Substitutions in a minibinder against a UspA domain protein

The starting design was a helical minibinder of 77 residues, sitting with its first and third helices against a UspA domain protein from Actinomycetes. All structures and binding changes described here were computed, and none was measured.

Target sequence: MTEERVYTIVVGIDGSPASKEALRWALWHAGLTRGSVTALMAWDTPLIYNWEVPGLEDFAATTARYLDKVINEVGGQTSIPISKEVAQAHPARALLDAARDKEADLLVVGNRGHGGLTEALLGSVSQHCVHHARCPVVVVRAPH

Starting design: MSKSKRAQQKFAVKLAIMIIEGKEASGVERPEGFPEKSWKRMMRDRDKEYKKAKEEGIPFIEALLFINKMIKVIKNQ

Computed backbone of the complex, before any changes:
């Protein structure tokens, strides 16, 4: 009997330690489920949404190369299929849209992203994903 | 928007890329038409963001914060 659907995990990457641990966790889980991972990095520059900023395509390409660097750092020897996505959007919206559009089985995020108080249990992105995702959400803590 | 402001925006993107790539921008010259006081402040903030990003491993986030700040400065000229 041939299985046509692959277990799909969407993981949010912003380069933070928590997001790298989230990717590591997602790859481990994909091994157990024979699944695939979509690594998504979103960037949002609200001040330039309605501007055509020269050179922004170079920034997007550089972001994609940075995502490659993170993936290689965390899972450079993995056999798990990883697809890469870069989105110019608010990170939480990009993650929720990707999880919905791919009918993801799991959305994986770090407990904190950039900035904010270290005392906060969840960053704004992870909190928003937990509140609004239509699939299970895994929140992964950085080791320390 | 003037040609000078457009050139400044392109330069801001270039500096943001350098942050992501982990490159120090030593010897970077102030773009024509960029106010000197704003430039000095921005380069000090960039060096601070670069050090923070390198120590925390989040240079992408610092690049986003930097480009937003520069665009705001350019817009308010």
């Amino acid at each position: 009997m041939t299985e046509e659907r692959v277990y799909t995990i969407v993981v949010g990457i912003d380069g933070s330690p928590a997001s790298k641990e989230a990717l590591r966790w997602a790859l481990w889980h994909a091994g157990l489920t024979r699944g695939s991972v979509t690594a998504l990095m979103a960037w949002d520059t609200p001040l330039i949404y309605n501007w055509e900023v020269p050179g922004l395509e170079d920034f997007a390409a550089t972001t994609a190369r940075y995502l490659d660097k993170v993936i290689n750092e965390v899972g450079g020897q993995t056999s798990i299929p990883i697809s890469k996505e870069v989105a110019q959007a608010h990170p939480a919206r990009a993650l929720l849209d990707a999880a919905r559009d791919k009918e993801a089985d799991l959305l994986v995020v770090g407990n904190r992203g950039h900035g904010g108080l270290t005392e906060a249990l969840l960053g704004s992105v992870s909190q928003h994903c937990v509140h609004h995702a239509r699939c299970p959400v895994v929140v992964v803590r950085a080791p320390h | 928007m003037s040609k000078s402001k457009r050139a400044q925006q392109k330069f801001a993107v270039k500096l943001a890329i350098m942050i992501i790539e982990g490159k120090e921008a030593s010897g970077v010259e102030r773009p024509e038409g960029f106010p000197e006081k704003s430039w000095k402040r921005m380069m000090r903030d960039r060096d601070k963001e670069y050090k923070k990003a390198k120590e925390e491993g989040i240079p992408f986030i610092e690049a986003l914060l930097f480009i937003n700040k520069m665009i705001k400065v350019i817009k308010n000229q």

On binder helix 1, A16, I17 and I20 lay along the target helix bearing F59, T62 and Y66, and E21 formed a salt bridge with target R65. On helix 3, F60 sat among target M41, W43, F59, T63 and Y66, with L64 beside it against target W43 and F59. Binder M1, Q9, I71 and K75 gathered around W51 in a target loop. Each variant was made from, and compared with, the best binder so far, called the parent sequence.

Variant 1. With M1->L/F60->T/K75->I, predicted affinity fell. M1 and K75 had flanked target W51, and F60 had filled the hydrophobic site between target W43 and Y66. The variant could not be placed reliably. Threonine would probably leave much of that site empty, though its effect was not isolated.

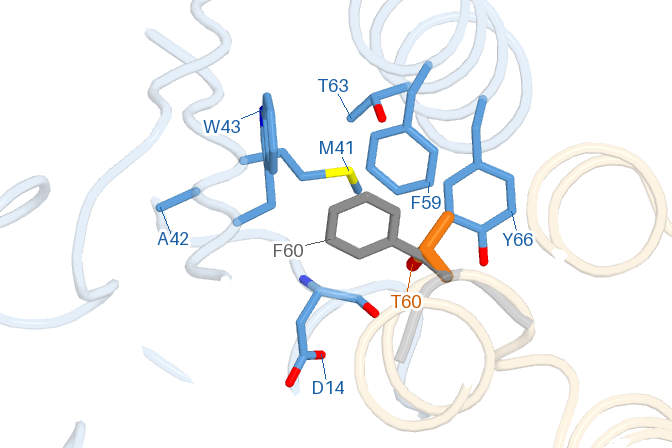
F60->T laid onto the parent's pose near target M41, W43, F59 and Y66, with the old side chain gray, the new one orange and target residues blue. Here and below, any dashes link polar atoms that lie close in one sampled model; the text counts only contacts that most of the models share.

Variant 2. N68->D was predicted to bind more weakly. The asparagine had rested against target T45, and the aspartate's position was uncertain. The two are similar in size, so the cost may have come from adding a charge or losing the amide's hydrogen-bond donor.

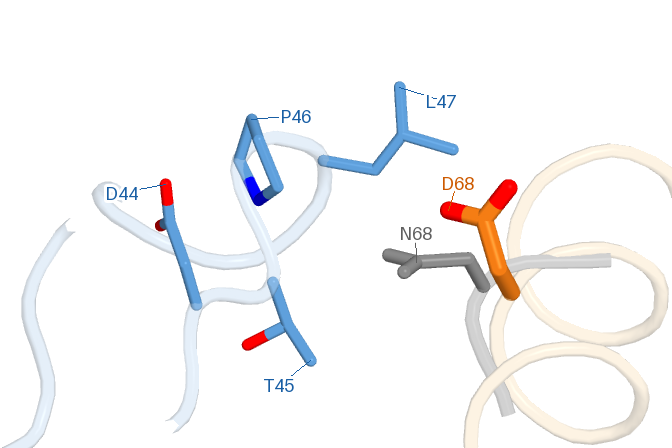
N68->D overlaid on the parent's pose, beside target D44, T45, P46 and L47.

Variant 3. I17->Q/I20->A/F60->N lowered predicted affinity. Both isoleucines had covered target F59 and T62, while I20 and F60 had each met target Y66. No dependable complex emerged, but polar or smaller replacements plausibly stripped hydrophobic cover from this target helix.

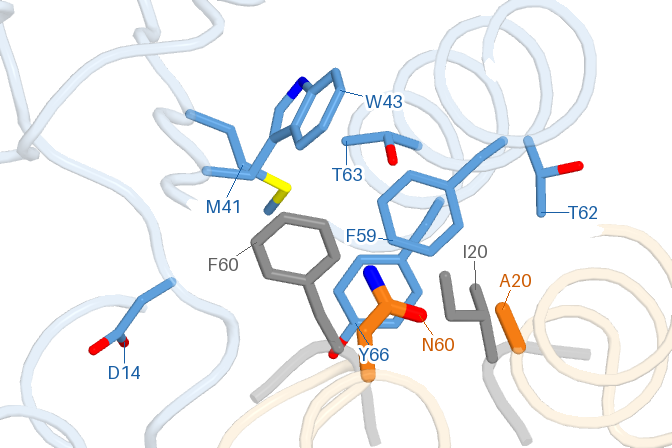
F60->N and I20->A on the parent's pose, with target W43, F59, T62 and Y66.

Variant 4. For E21->D/F60->Y/K72->E, predicted affinity fell. E21 had paired with target R65, F60 had occupied the hydrophobic site, and K72 had grazed target L47. The new contacts were unresolved. A shorter acid might reach the arginine poorly, and a tyrosine hydroxyl might be costly to bury.

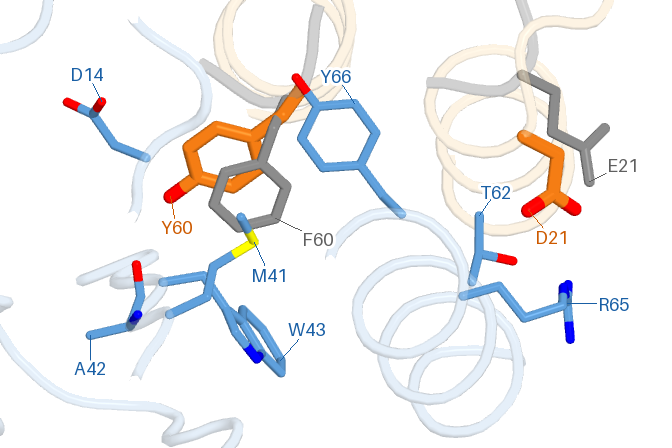
F60->Y and E21->D superimposed on the parent's pose, near target M41, W43, R65 and Y66.

Variant 5. A63->F weakened predicted binding. The alanine had made only glancing contact with target F59, and the variant had no well-defined placement. There may have been too little room for an aromatic ring so close to binder F60 and L64.

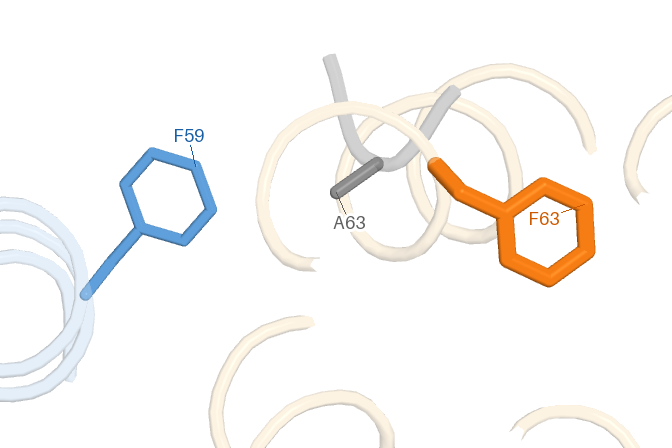
A63->F laid onto the parent's pose beside target F59.

Variant 6. M1->R/F60->Y/I61->E was predicted to bind more weakly. In the parent sequence, M1 had touched target W51, F60 had filled the hydrophobic site, and I61 had lain against target D14 and H114. Glutamate might be repelled by that aspartate, but the uncertain geometry and accompanying substitutions left the cause open.

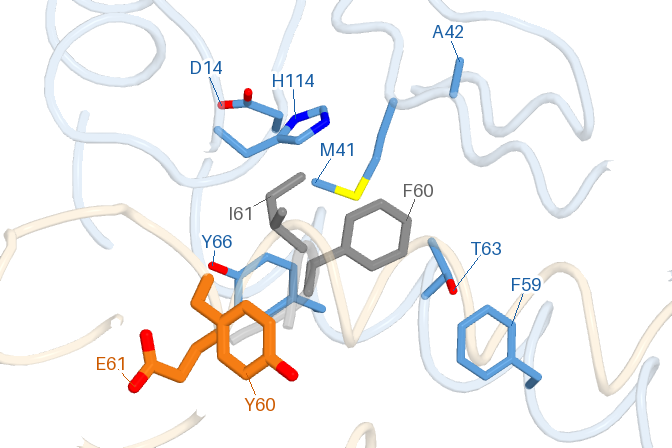
F60->Y and I61->E on the parent's pose, with target D14, M41, Y66 and H114.

Variant 7. With N68->I, predicted affinity probably fell. Whether isoleucine kept the asparagine's contact with target T45 could not be established. If the loss was real, it suggested that this stretch of target loop suited a neutral polar neighbor better than a branched hydrocarbon.

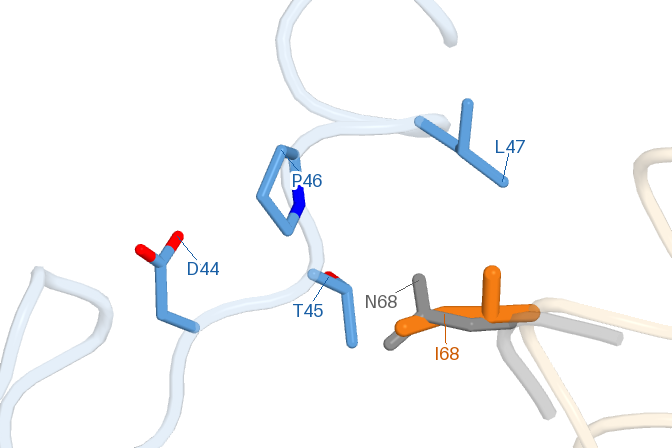
N68->I overlaid on the parent's pose, next to target D44, T45, P46 and L47.

Variant 8. Predicted affinity fell for P59->D/F60->W/N68->F. Binder P59 and F60 had both contacted target Y66, and N68 had met target T45. The variant's arrangement was unreliable. Larger rings may have crowded the interface, and aspartate may have been a poor substitute for proline against the tyrosine.

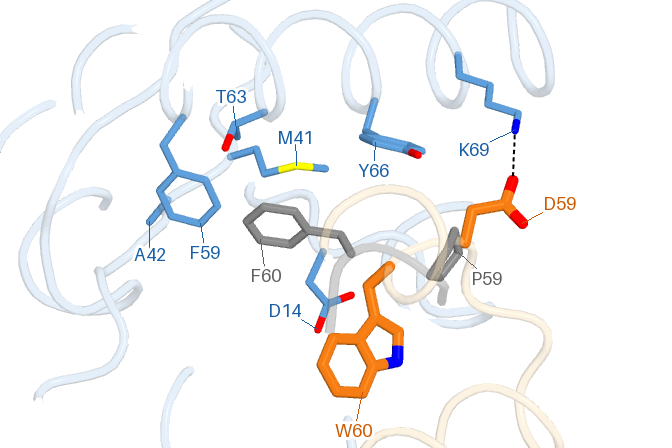
F60->W and P59->D, with target M41, F59, Y66 and K69.

Variant 9. F60->W/L64->I/N68->M gave weaker predicted binding. The original residues had run along target M41, W43 and T45, and their replacements could not be located with confidence. All the new side chains were hydrophobic, which hinted that this surface required particular shapes as well as nonpolar character.

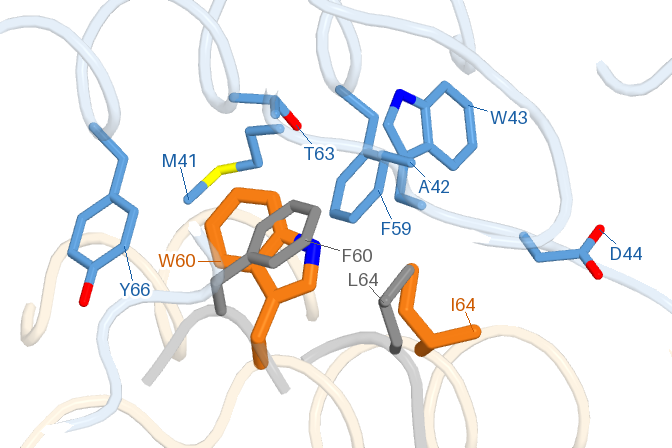
F60->W and L64->I, with target M41, W43, F59 and Y66.

Variant 10. R6->F lowered predicted affinity. The arginine had only brushed target P54, and no trustworthy placement was found for the variant. The contacts did not explain the loss.

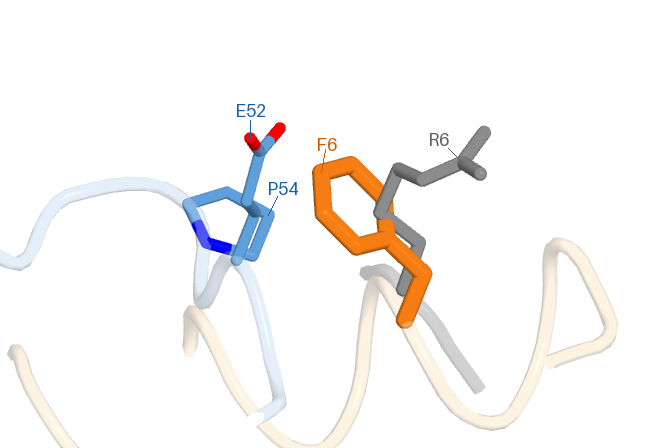
R6->F laid onto the parent's pose near target E52 and P54.

Variant 11. R6->V/F60->M/K72->Q was predicted to bind more weakly. R6 and K72 had been marginal neighbors of target P54 and L47, respectively, whereas F60 had been central. The new contacts remained uncertain. Flexible methionine may have filled the site less well than a flat ring, although the other substitutions could have contributed.

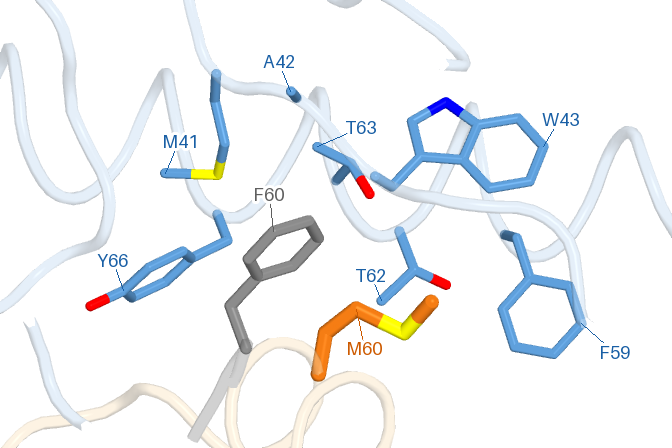
F60->M among target M41, W43, F59, T63 and Y66.

Variant 12. With I71->L, predicted affinity rose sharply. Isoleucine had contacted target L47, I48 and W51, whereas leucine kept W51 and exchanged the others for V53. Binder Q9 gained contact with target V53 and P54, and F60 gained target D14 while losing target F59. Moving the side-chain branch outward apparently let the binder settle better against the loop. This variant became the parent sequence.

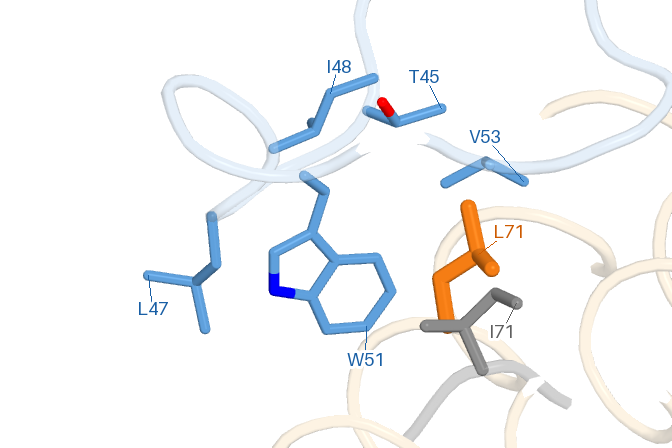
I71->L, with target T45, L47, I48, W51 and V53.

Variant 13. L64->G caused a large fall in predicted affinity. Leucine had rested on target W43, and the glycine variant had no clear binding arrangement. Removing the side chain probably uncovered the tryptophan, and glycine may also have loosened helix 3.

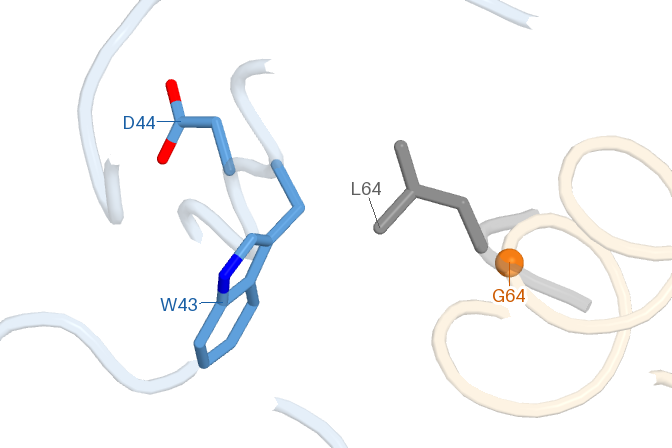
L64->G beside target W43 and D44.

Variant 14. E62->N/I67->L/K75->R was predicted to bind much more tightly. I67 had skimmed target T45 and L56, whereas L67 pressed against target F59. Position 75 traded contact with target W51 for a hydrogen bond to the backbone of target L47, and binder L71 and I74 also lost W51. Position 62 had no stable target contact in either form. The new packing and hydrogen bond were both plausible contributors, but neither was isolated. All three substitutions were carried forward.

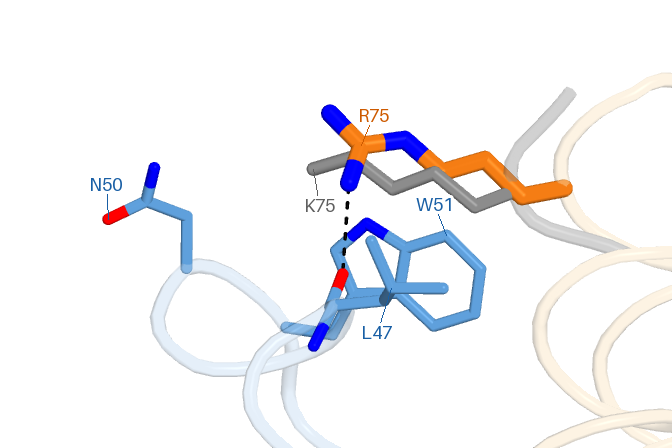
K75->R, with target L47, N50 and W51.

Variant 15. Q9->L left predicted affinity about the same. Leucine kept the glutamine's contacts with target V53 and P54 and added W51. Extra hydrophobic contact here brought no evident benefit, and the parent sequence retained Q9.

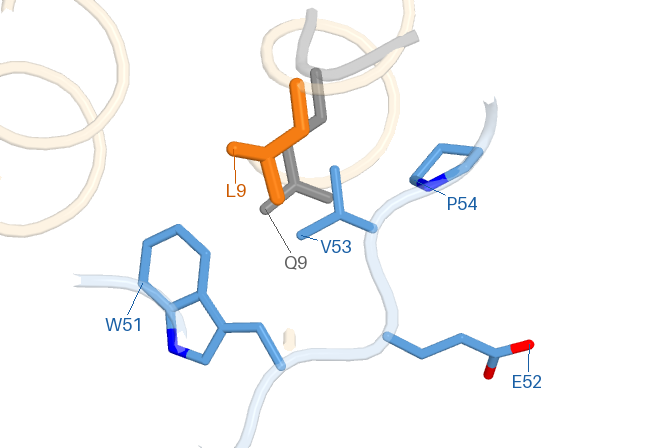
Q9->L beside target W51, E52, V53 and P54.

Variant 16. Predicted affinity rose with K10->R/E49->Y/G57->D. Where glycine had made no lasting contact, binder D57 formed a salt bridge with target K20. R10 lay against target P54 as lysine had, and position 49 had no steady partner on the target before or after. The charge pair was the likeliest explanation, though it was not tested alone. This variant became the parent sequence.

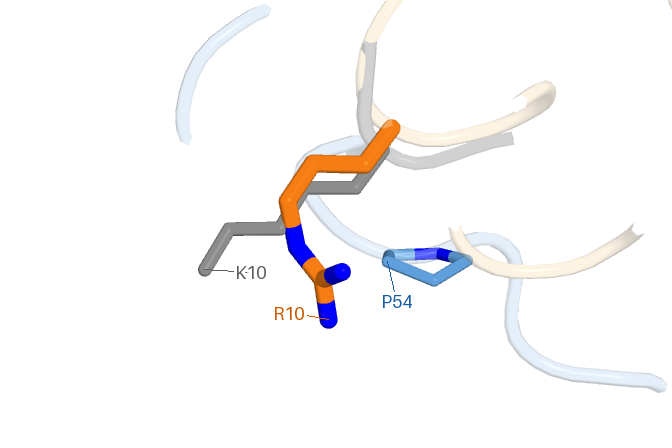
K10->R next to target P54.

Variant 17. I17->L/L64->V/L71->I was predicted to bind more weakly. Positions 17 and 64 kept their partners, while position 71 moved from target T45 and V53 to L47. Binder A16 and F60 lost target F59, and Q9 lost target P54. Gains at target T62 and T45, including a hydrogen bond from binder N68, evidently did not compensate. Reversing variant 12 probably contributed, as may the smaller valine.

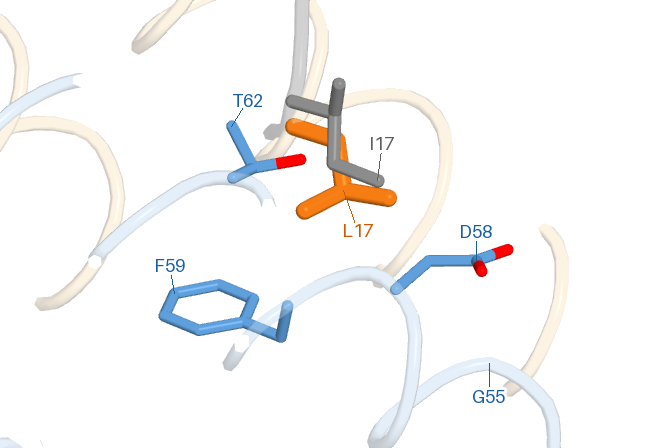
I17->L, with target G55, D58, F59 and T62.

Variant 18. After R75->V, predicted affinity was essentially unchanged. In this parent sequence the arginine only lightly touched target L47, and valine instead lay against target I48. The position seemed tolerant of either kind of side chain, and R75 was kept.

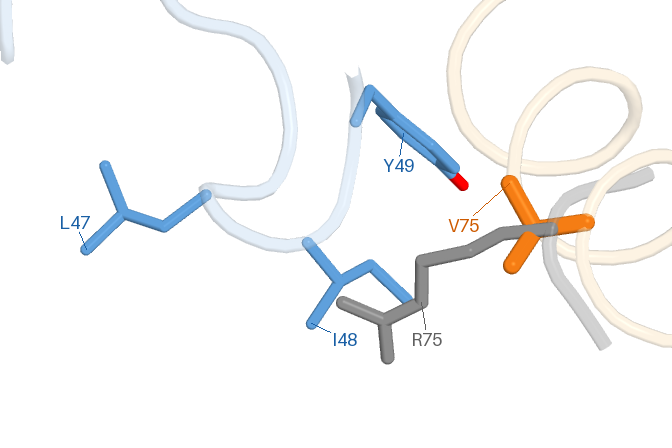
R75->V near target L47, I48 and Y49.

Variant 19. Q9->V/I61->E/L71->I reduced predicted affinity. V9 kept target V53 and P54 but lost W51, and E61 kept target H114 but lost D14 and S16. Position 71 exchanged target T45 and V53 for I48. An acid near target D14 and the return to isoleucine were both plausible costs, and none of the substitutions was retained.

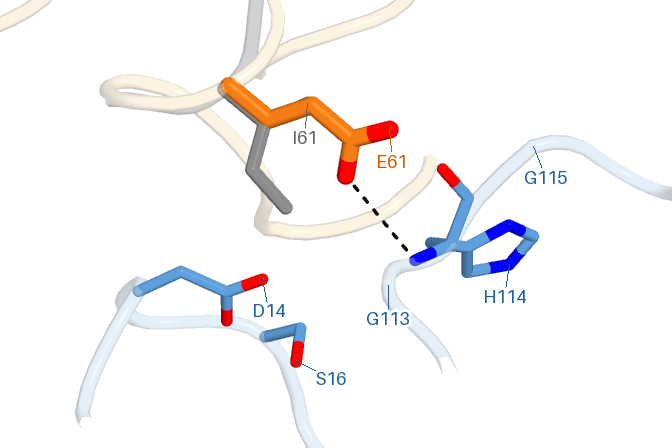
I61->E, with target D14, S16 and H114.

The best design was variant 16, which carried K10->R/E49->Y/G57->D/E62->N/I67->L/I71->L/K75->R relative to the start and was predicted to bind far more tightly, in a confidently modelled complex.

Final design: MSKSKRAQQRFAVKLAIMIIEGKEASGVERPEGFPEKSWKRMMRDRDKYYKKAKEEDIPFINALLFLNKMLKVIRNQ

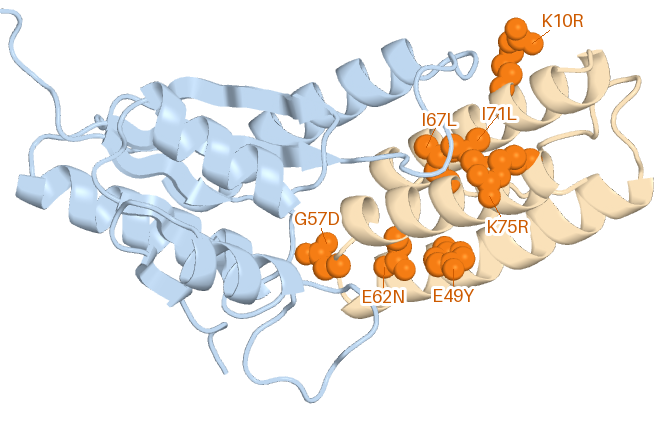
The whole final complex, with the target pale blue, the binder pale orange and side chains that differ from the start as orange spheres.

The predictions favored a closely fitted hydrophobic face over target W43, F59 and Y66, supplied by binder A16, I17, I20, P59, F60, L64 and L67. Phenylalanine appeared to suit position 60, since every variant replacing it fared worse, although it was never changed alone. Single substitutions gave clearer evidence for keeping a substantial side chain at 64 and for leucine over isoleucine at 71, facing target T45 and V53.

Around that face, the predictions favored asparagine at 68, which in the final design hydrogen-bonded to the backbone of target D44. Combined substitutions more tentatively supported a nonpolar residue at 61 and an acid at 57, opposite target K20. Positions 9 and 75 each accepted a hydrophobic replacement without predicted gain. The changes to avoid were glycine at 64, phenylalanine at 6 or 63, aspartate and probably isoleucine at 68, and, less certainly, an acid at 61 beside target D14.